# A minibinder for an actinomycete CobQ/CobB/MinD/ParA domain protein

The target is a CobQ/CobB/MinD/ParA nucleotide binding domain-containing protein from Actinomycetes, possibly just one domain of it: MIPVLSGSPGAGASLVTAVLSDALSSLRQRVLLVDTAEPARSGLATAAPVEGPAEAGPHESVRVRHSWRDESTVLARLETELPVLTPGMVPPPRFFKPTSGALDVTVVDIGHDAWRMAAHPLAGPGAWLRSGSPPVRPVLVCRASRPSLSQAEQVLARLEAWNEAGVITLPIQLVVVGAWSWPAGVAGAAGRRMAALLEETVFLPHDSTMAVEGITTEPVPKRVRAAITPLLSRWGLVASSPVTSRRAVRRRNRKESSA

The starting design is an 80-residue minibinder: MSEERYEELKENVKKFFKQFKKLQEKGINIDPEELRELVEDAEKYIRSFYGADDEDFDPFDEIWIVLNRNEDLKEELFGF

Co-folded model of the target and the binder:
């Protein structure tokens, strides 16, 4: 399970979630893509061409709509007729699962303010950070700037006690959106918690089409998906067949080592 | 379940969330042991209330369902 949260406003959690989902789908994984955002504020609102059924959540005015982004990706989004959908109205994780179909991986867009969510990680969208089996792989998203790093540090600071209590899993991966590398002097300004994530940081380059159009029914650009693929390799998520994929992965890793 | 039993559940959910809110006001200074004890107490109560000990039962999902079904509790605890 891969929950994705923005460390600062507008950092791009929806973008990273779509990139992960499309990369996993291209590797023949059956993906559940979860969007916990308020419907009017969702970065995934136009991400699925094929609309499917809706089921009521525990809140009488909130429903979970399942849609197909592609043949191996189900998108689960919230619907409400209320003018506002607060973090407290987000259903528990089990209400996002489709009633049928096998799934290999779940990718979650934490579509609410991560600072406020981190104050109560047991409730609403924070429930996706809860420690369990199989392990949770939370991803923190920020921009390549001092303010974004500082705000992301504060999110980690709120989550730290919950992690030490064994309740949630801290983000294990940093993704930076809209840059190839850290600008000079920015990485050196990282707090101690963010500093622990810097070495393995994945950079997603700026893409002008995605910046203008957002996430559409079209797959994210191959160039952007390629930037996330090394992370999926490190997590062992690149195999399409256990026997064939293990041999292919071992040969590629030896070639990379030799170069 | 009876109306009286459900009101008991609502009162205890409200009590746990008030305690969680007080802990979160400490921000980064939250004591992880105090937090863990509160989480465990809430879990134990909910499991006992429903008579459910299996691993597929998630006590915090049930707590969250109570809040989702009760706008007045949510407004009292969170201000919205």
């Amino acid at each position: 399970m891969i929950p994705v949260l923005s460390g600062s406003p507008g950092a791009g959690a929806s973008l990273v979630t779509a990139v992960l989902s499309d990369a996993l789908s291209s590797l023949r994984q059956r993906v559940l893509l979860v969007d916990t955002a308020e419907p009017a504020r969702s970065g995934l609102a136009t991400a699925a061409p094929v609309e499917g059924p809706a089921e009521a959540g525990p809140h009488e005015s909130v429903r979970v709509r399942h849609s197909w982004r592609d043949e191996s990706t189900v998108l689960a989004r919230l619907e409400t007729e209320l003018p506002v959908l607060t973090p407290g109205m987000v259903p528990p994780p089990r209400f996002f699962k489709p009633t049928s179909g096998a799934l290999d991986v779940t990718v979650v867009d934490i579509g609410h303010d991560a600072w406020r969510m981190a104050a109560h990680p047991l409730a609403g969208p924070g429930a996706w950070l809860r420690s369990g089996s199989p392990p949770v792989r939370p991803v923190l998203v920020c921009r390549a700037s001092r303010p974004s790093l500082s705000q992301a540090e504060q999110v980690l600071a709120r989550l730290e006690a919950w992690n030490e209590a064994g309740v949630i899993t801290l983000p294990i991966q940093l993704v930076v959106v809209g840059a190839w590398s850290w600008p000079a002097g920015v990485a050196g300004a990282a707090g101690r918690r963010m500093a622990a994530l810097l070495e393995e940081t994945v950079f997603l380059p700026h893409d002008s089409t995605m910046a203008v159009e957002g996430i559409t029914t079209e797959p994210v650009p191959k160039r952007v998906r390629a930037a996330i693929t090394p992370l999926l390799s490190r997590w062992g998520l690149v195999a399409s067949s256990p026997v064939t994929s293990r041999r292919a992965v071992r040969r590629r890793n030896r070639k990379e080592s030799s170069a | 379940m009876s109306e009286e039993r459900y009101e008991e559940l609502k009162e205890n959910v409200k009590k746990f969330f008030k305690q969680f809110k007080k802990l979160q006001e400490k921000g980064i200074n939250i004591d992880p042991e105090e937090l863990r004890e509160l989480v465990e107490d809430a879990e134990k109560y909910i499991r006992s209330f429903y008579g459910a000990d299996d691993e597929d039962f998630d006590p915090f999902d049930e707590i969250w369902i109570v809040l989702n079904r009760n706008e007045d509790l949510k407004e009292e605890l969170f201000g919205f």

The site has two main parts. Binder helices 1 and 2 lie against the target's A119–A123 stretch and its A157–V167 segment, which is mostly helical. Binder helices 3 and 4 meet the target's P58–H59 loop and proline-rich P87–F95 stretch, with helix 3 also reaching target R94 and R130.

All structures and binding effects here are model predictions, so experiments might show otherwise. Each variant makes one swap in the working design, the best sequence up to that point, and is compared with it.

## Helix 2 at the W162 patch

L35I changes a helix 2 leucine that rests on target A161, W162 and A165. Placed in the starting design, it seems strongly favorable to predicted binding, and it is carried forward. Isoleucine touches the same residues, while a few contacts elsewhere drop away, including binder I30 on target A161. The contacts do not explain so large a gain, though isoleucine's branch near the backbone may suit the shape of this nonpolar patch.

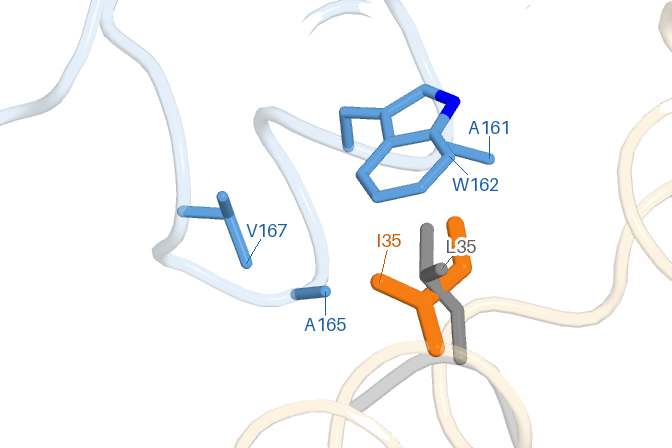
L35I beside target A161, W162, A165 and V167, with the old side chain gray, the new one orange and target residues blue. Throughout, dashed lines are the polar contacts of just the one model drawn; the discussion ignores those that don't recur across predictions.

## Acidic residues facing H59, R94 and R130

E71R reverses the charge of a helix 4 glutamate that lies against target H59 and hydrogen bonds to it. Predicted affinity is about level, so E71 stays. Arginine finds no lasting partner on the target, while binder N68 regains its contact with H59. The glutamate's hydrogen bond probably contributes little.

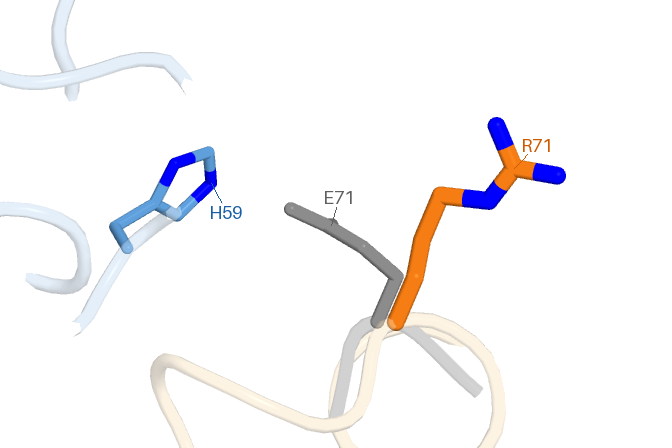
E71R near target H59.

D58N removes the charge from a binder loop residue that forms a salt bridge with target R130. The binder bearing it is predicted to stick as well as the working design, which remains unchanged. Asparagine only grazes R130. Binder D61 also pairs with that arginine, which may make the D58 bridge dispensable.

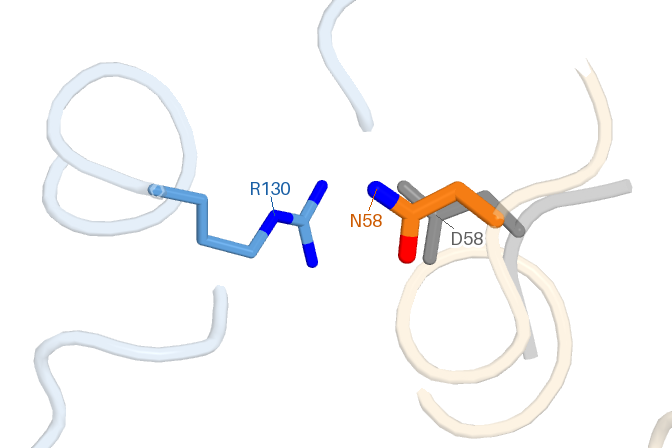
D58N near target R130.

D61E lengthens a helix 3 aspartate that sits on target P92 and bridges to both R94 and R130. The variant brings no computed gain or loss and is set aside. Glutamate keeps P92 and the R94 bridge and leans against R94, but gives up R130. Binder N68 gains a hydrogen bond to the backbone of target G88. These exchanges may roughly cancel.

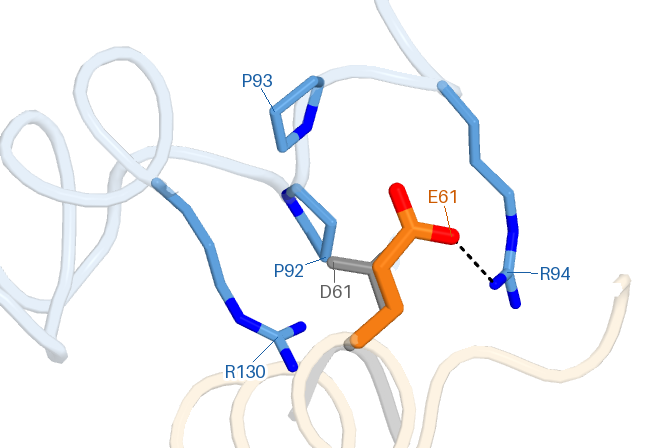
D61E among target P92, P93, R94 and R130.

## Position 35 and the C-terminal tail

I35V trims one carbon from the binder isoleucine resting on target A161, W162 and A165. This swap appears unfavorable to modelled binding, so I35 stays. Valine holds W162 and A165 but no longer reaches A161, although binder I30 now does. Since valine shares isoleucine's branching, that feature alone seems insufficient: the side chain probably needs the length to cover the patch too.

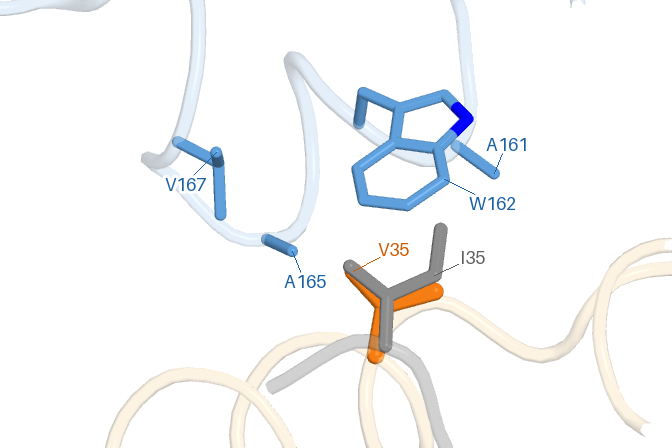
I35V beside target A161, W162, A165 and V167.

F78E puts an acid in the binder's tail. F78 lies on target H120 in the starting design, but has no stable target contact in the working design. The variant gains predicted affinity, making L35I/F78E the working design.

Glutamate has no stable target contact either. Elsewhere, binder F80 settles on target A123, binder N68 hydrogen bonds to the backbone of target G88, and binder E71 loses its hydrogen bond to target H59. The benefit is presumably indirect, perhaps because a water-friendly side chain in place of an idle aromatic ring lets the tail sit better.

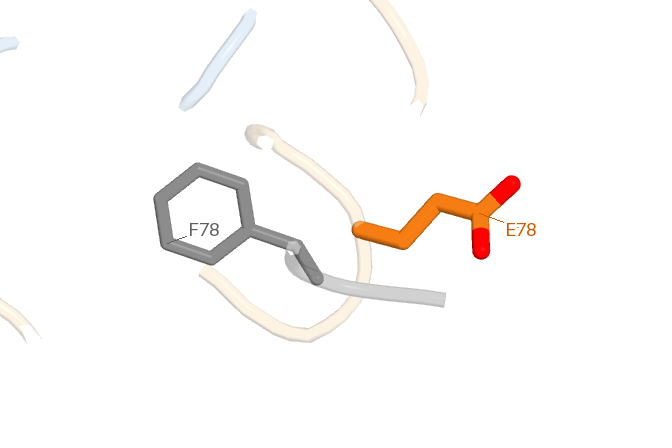
F78E, with no target residue close enough to be drawn.

## Charged side chains on helices 2, 3 and 4

E62L replaces a helix 3 glutamate that forms a salt bridge with target R94. The binder bearing it is expected to hold the target less well than the working design, so E62 stays. Leucine makes no lasting target contact, and binder F80 comes off target A123. The lost charge pair is the likely cause, since a hydrocarbon side chain cannot balance the arginine's charge.

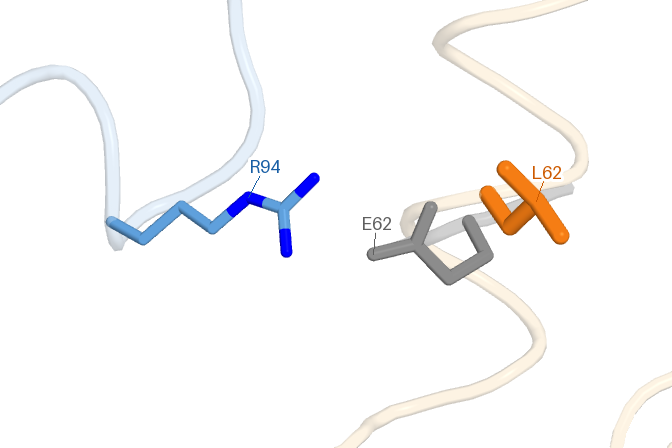
E62L near target R94.

K74L replaces a helix 4 lysine that, in the working design, forms a salt bridge with target E60. Modelled binding is neither better nor worse, and the swap is not kept. Leucine just brushes target H59. Binder F80 leaves target P87 and A123 but gains a backbone hydrogen bond to T86. Either the lysine's bridge is worth little or the rearranged tail makes up for it.

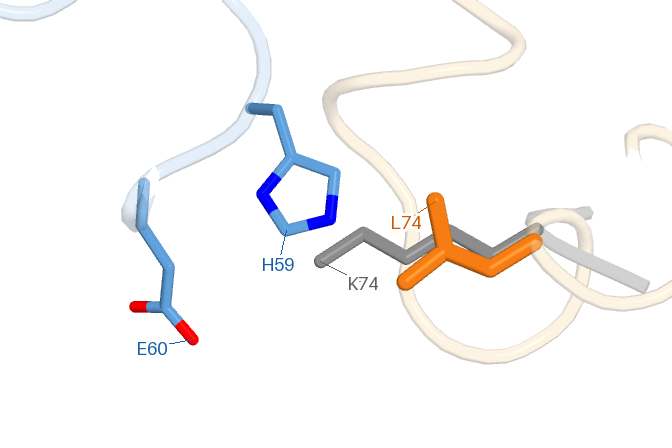
K74L near target H59 and E60.

R36G removes a helix 2 side chain that lies on target A165, at a position that also hydrogen bonds to the backbone of target E164. The swap seems inconsequential for predicted binding, and R36 stays. Glycine is left with only a faint contact to A165. Binder K74 gains target H59, while binder F80 loses target P87. Tolerance of even glycine, which generally destabilizes helices, suggests that the arginine is peripheral.

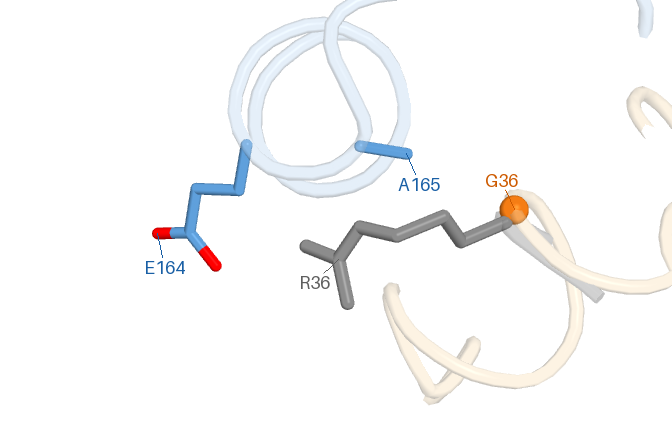
R36G beside target E164 and A165.

## Helices 1 and 2 around W162 and H120

I35F puts an aromatic ring where the binder's isoleucine meets target A161, W162 and A165. Predicted affinity falls sharply, and the swap is dropped. Phenylalanine keeps W162 but trades both alanines for target L122 and V167. Binder P32, W64 and F80 also lose target A161, P92 and P87, respectively. The ring is probably too bulky to sit over the alanines, and may disturb the fit well beyond its own position.

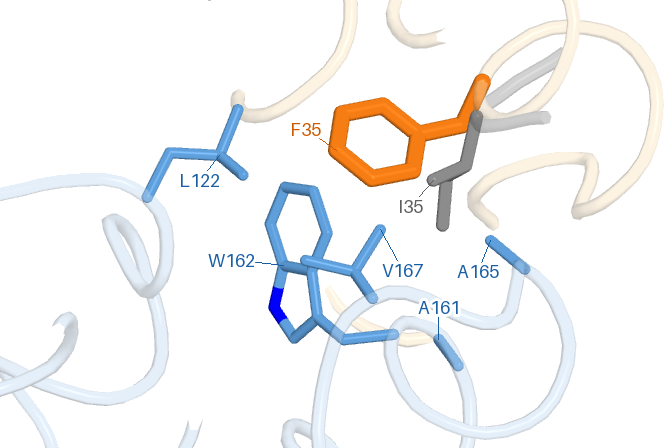
I35F among target L122, A161, W162, A165 and V167.

Q24L replaces a helix 1 glutamine that touches target A119 and H120 and hydrogen bonds to the histidine. The binder bearing it is predicted to stick about as well as the working design, so Q24 stays. Leucine lies on target H120 and W162, and the new nonpolar contact may offset the missing hydrogen bond. Farther off, binder W64 loses target P92 and its hydrogen bond to the V90 backbone, while binder F80 trades target P87 for a backbone hydrogen bond to T86.

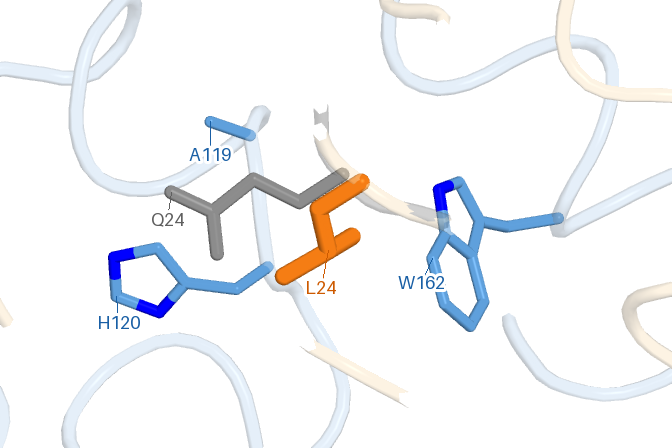
Q24L beside target A119, H120 and W162.

K21R swaps one positive side chain for another on helix 1, where the lysine hardly reaches target H120. Computed binding shows no real change, and K21 stays. Arginine is just as marginal a neighbor of H120, so the target likely has little way to tell the two apart.

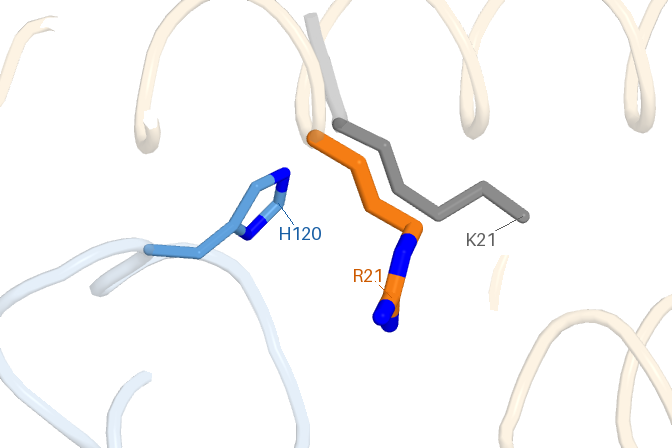
K21R near target H120.

## Nonpolar contacts of helices 2 and 3

I65V shortens a helix 3 isoleucine nestled against target P58, P92 and F95. It appears to make no difference to modelled binding and is not adopted. Valine keeps P58 and F95 but loses P92. Binder D61 and W64 also cover that proline, which may be why losing a carbon is tolerated here and not at position 35.

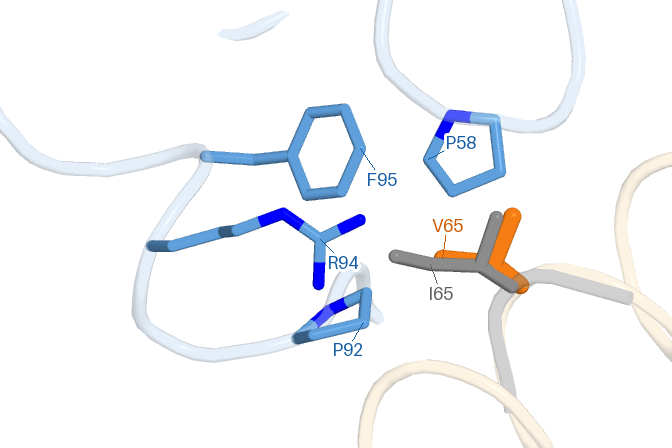
I65V among target P58, P92, R94 and F95.

V39Y enlarges a helix 2 valine that touches target V167. Predicted affinity is on a par with the working design, so V39 stays. Tyrosine keeps V167 and adds target L122, while binder F80 loses target P87. There seems to be room for a ring here, but no net reward for it.

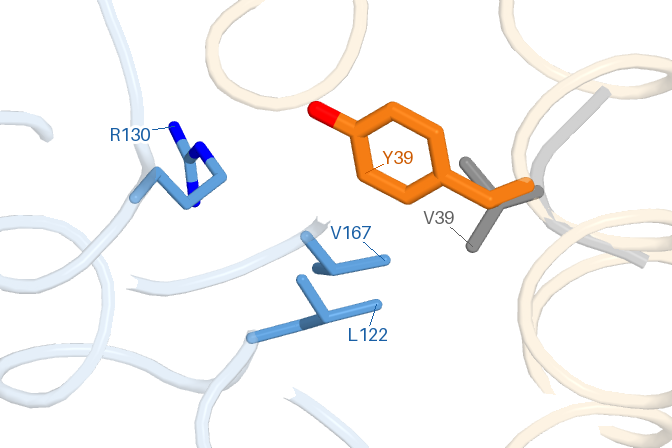
V39Y near target L122, R130 and V167.

W64Y changes a helix 3 tryptophan that spans target G88, P92, A123 and G124 and hydrogen bonds to the V90 backbone. The binder bearing it is expected to bind about as well as the working design, and W64 stays. Tyrosine retains only A123, while binder F60 picks up target R130 and binder K74 picks up target H59. Those additions may compensate, but the contacts do not clearly explain why so much can be lost at no apparent cost.

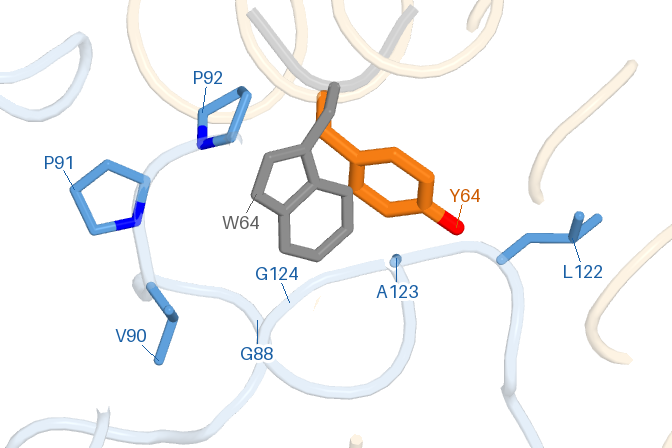
W64Y among target G88, V90, P91, P92, L122, A123 and G124.

## The resulting design

The best design overall is L35I/F78E. It has a confidently modelled interface and is predicted to bind far better than the start: MSEERYEELKENVKKFFKQFKKLQEKGINIDPEEIRELVEDAEKYIRSFYGADDEDFDPFDEIWIVLNRNEDLKEELEGF

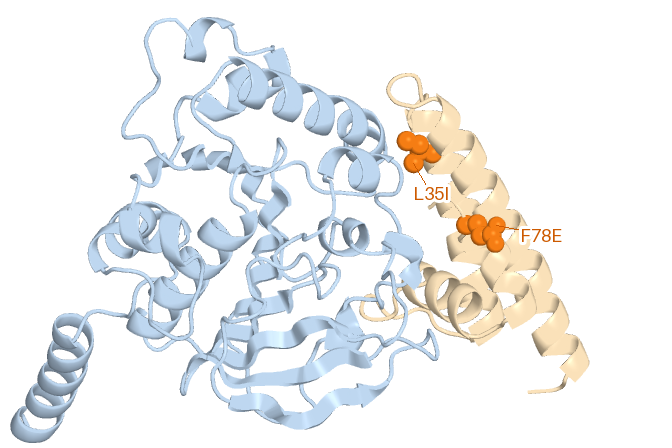
The whole complex, with the target pale blue, the binder pale orange and the L35I/F78E side chains as orange spheres.

## What the target wants

Above all, the predictions favor a closely fitting aliphatic side chain at binder position 35, over target A161, W162 and A165. Isoleucine beats leucine and valine, and phenylalanine fares far worse than isoleucine. They also favor glutamate over leucine at binder position 62, opposite target R94, and glutamate over phenylalanine at tail position 78, where neither holds a steady target contact.

Binder W64 and I65 cover the proline-rich surface, but tolerate tyrosine and valine, respectively. The swaps tried at binder positions 21, 24, 36, 39, 58, 61, 71 and 74 are also neutral one at a time, so a modelled salt bridge or hydrogen bond need not be essential. Binder F20 and F60 on target L122, I28, I30 and P32 along the target's A157–A165 helix, and N68, R69 and F80 complete the interface, though their preferences are untested.

The changes to avoid, by these predictions, are shrinking position 35, crowding it with a ring, and replacing the acid at position 62 with a nonpolar side chain.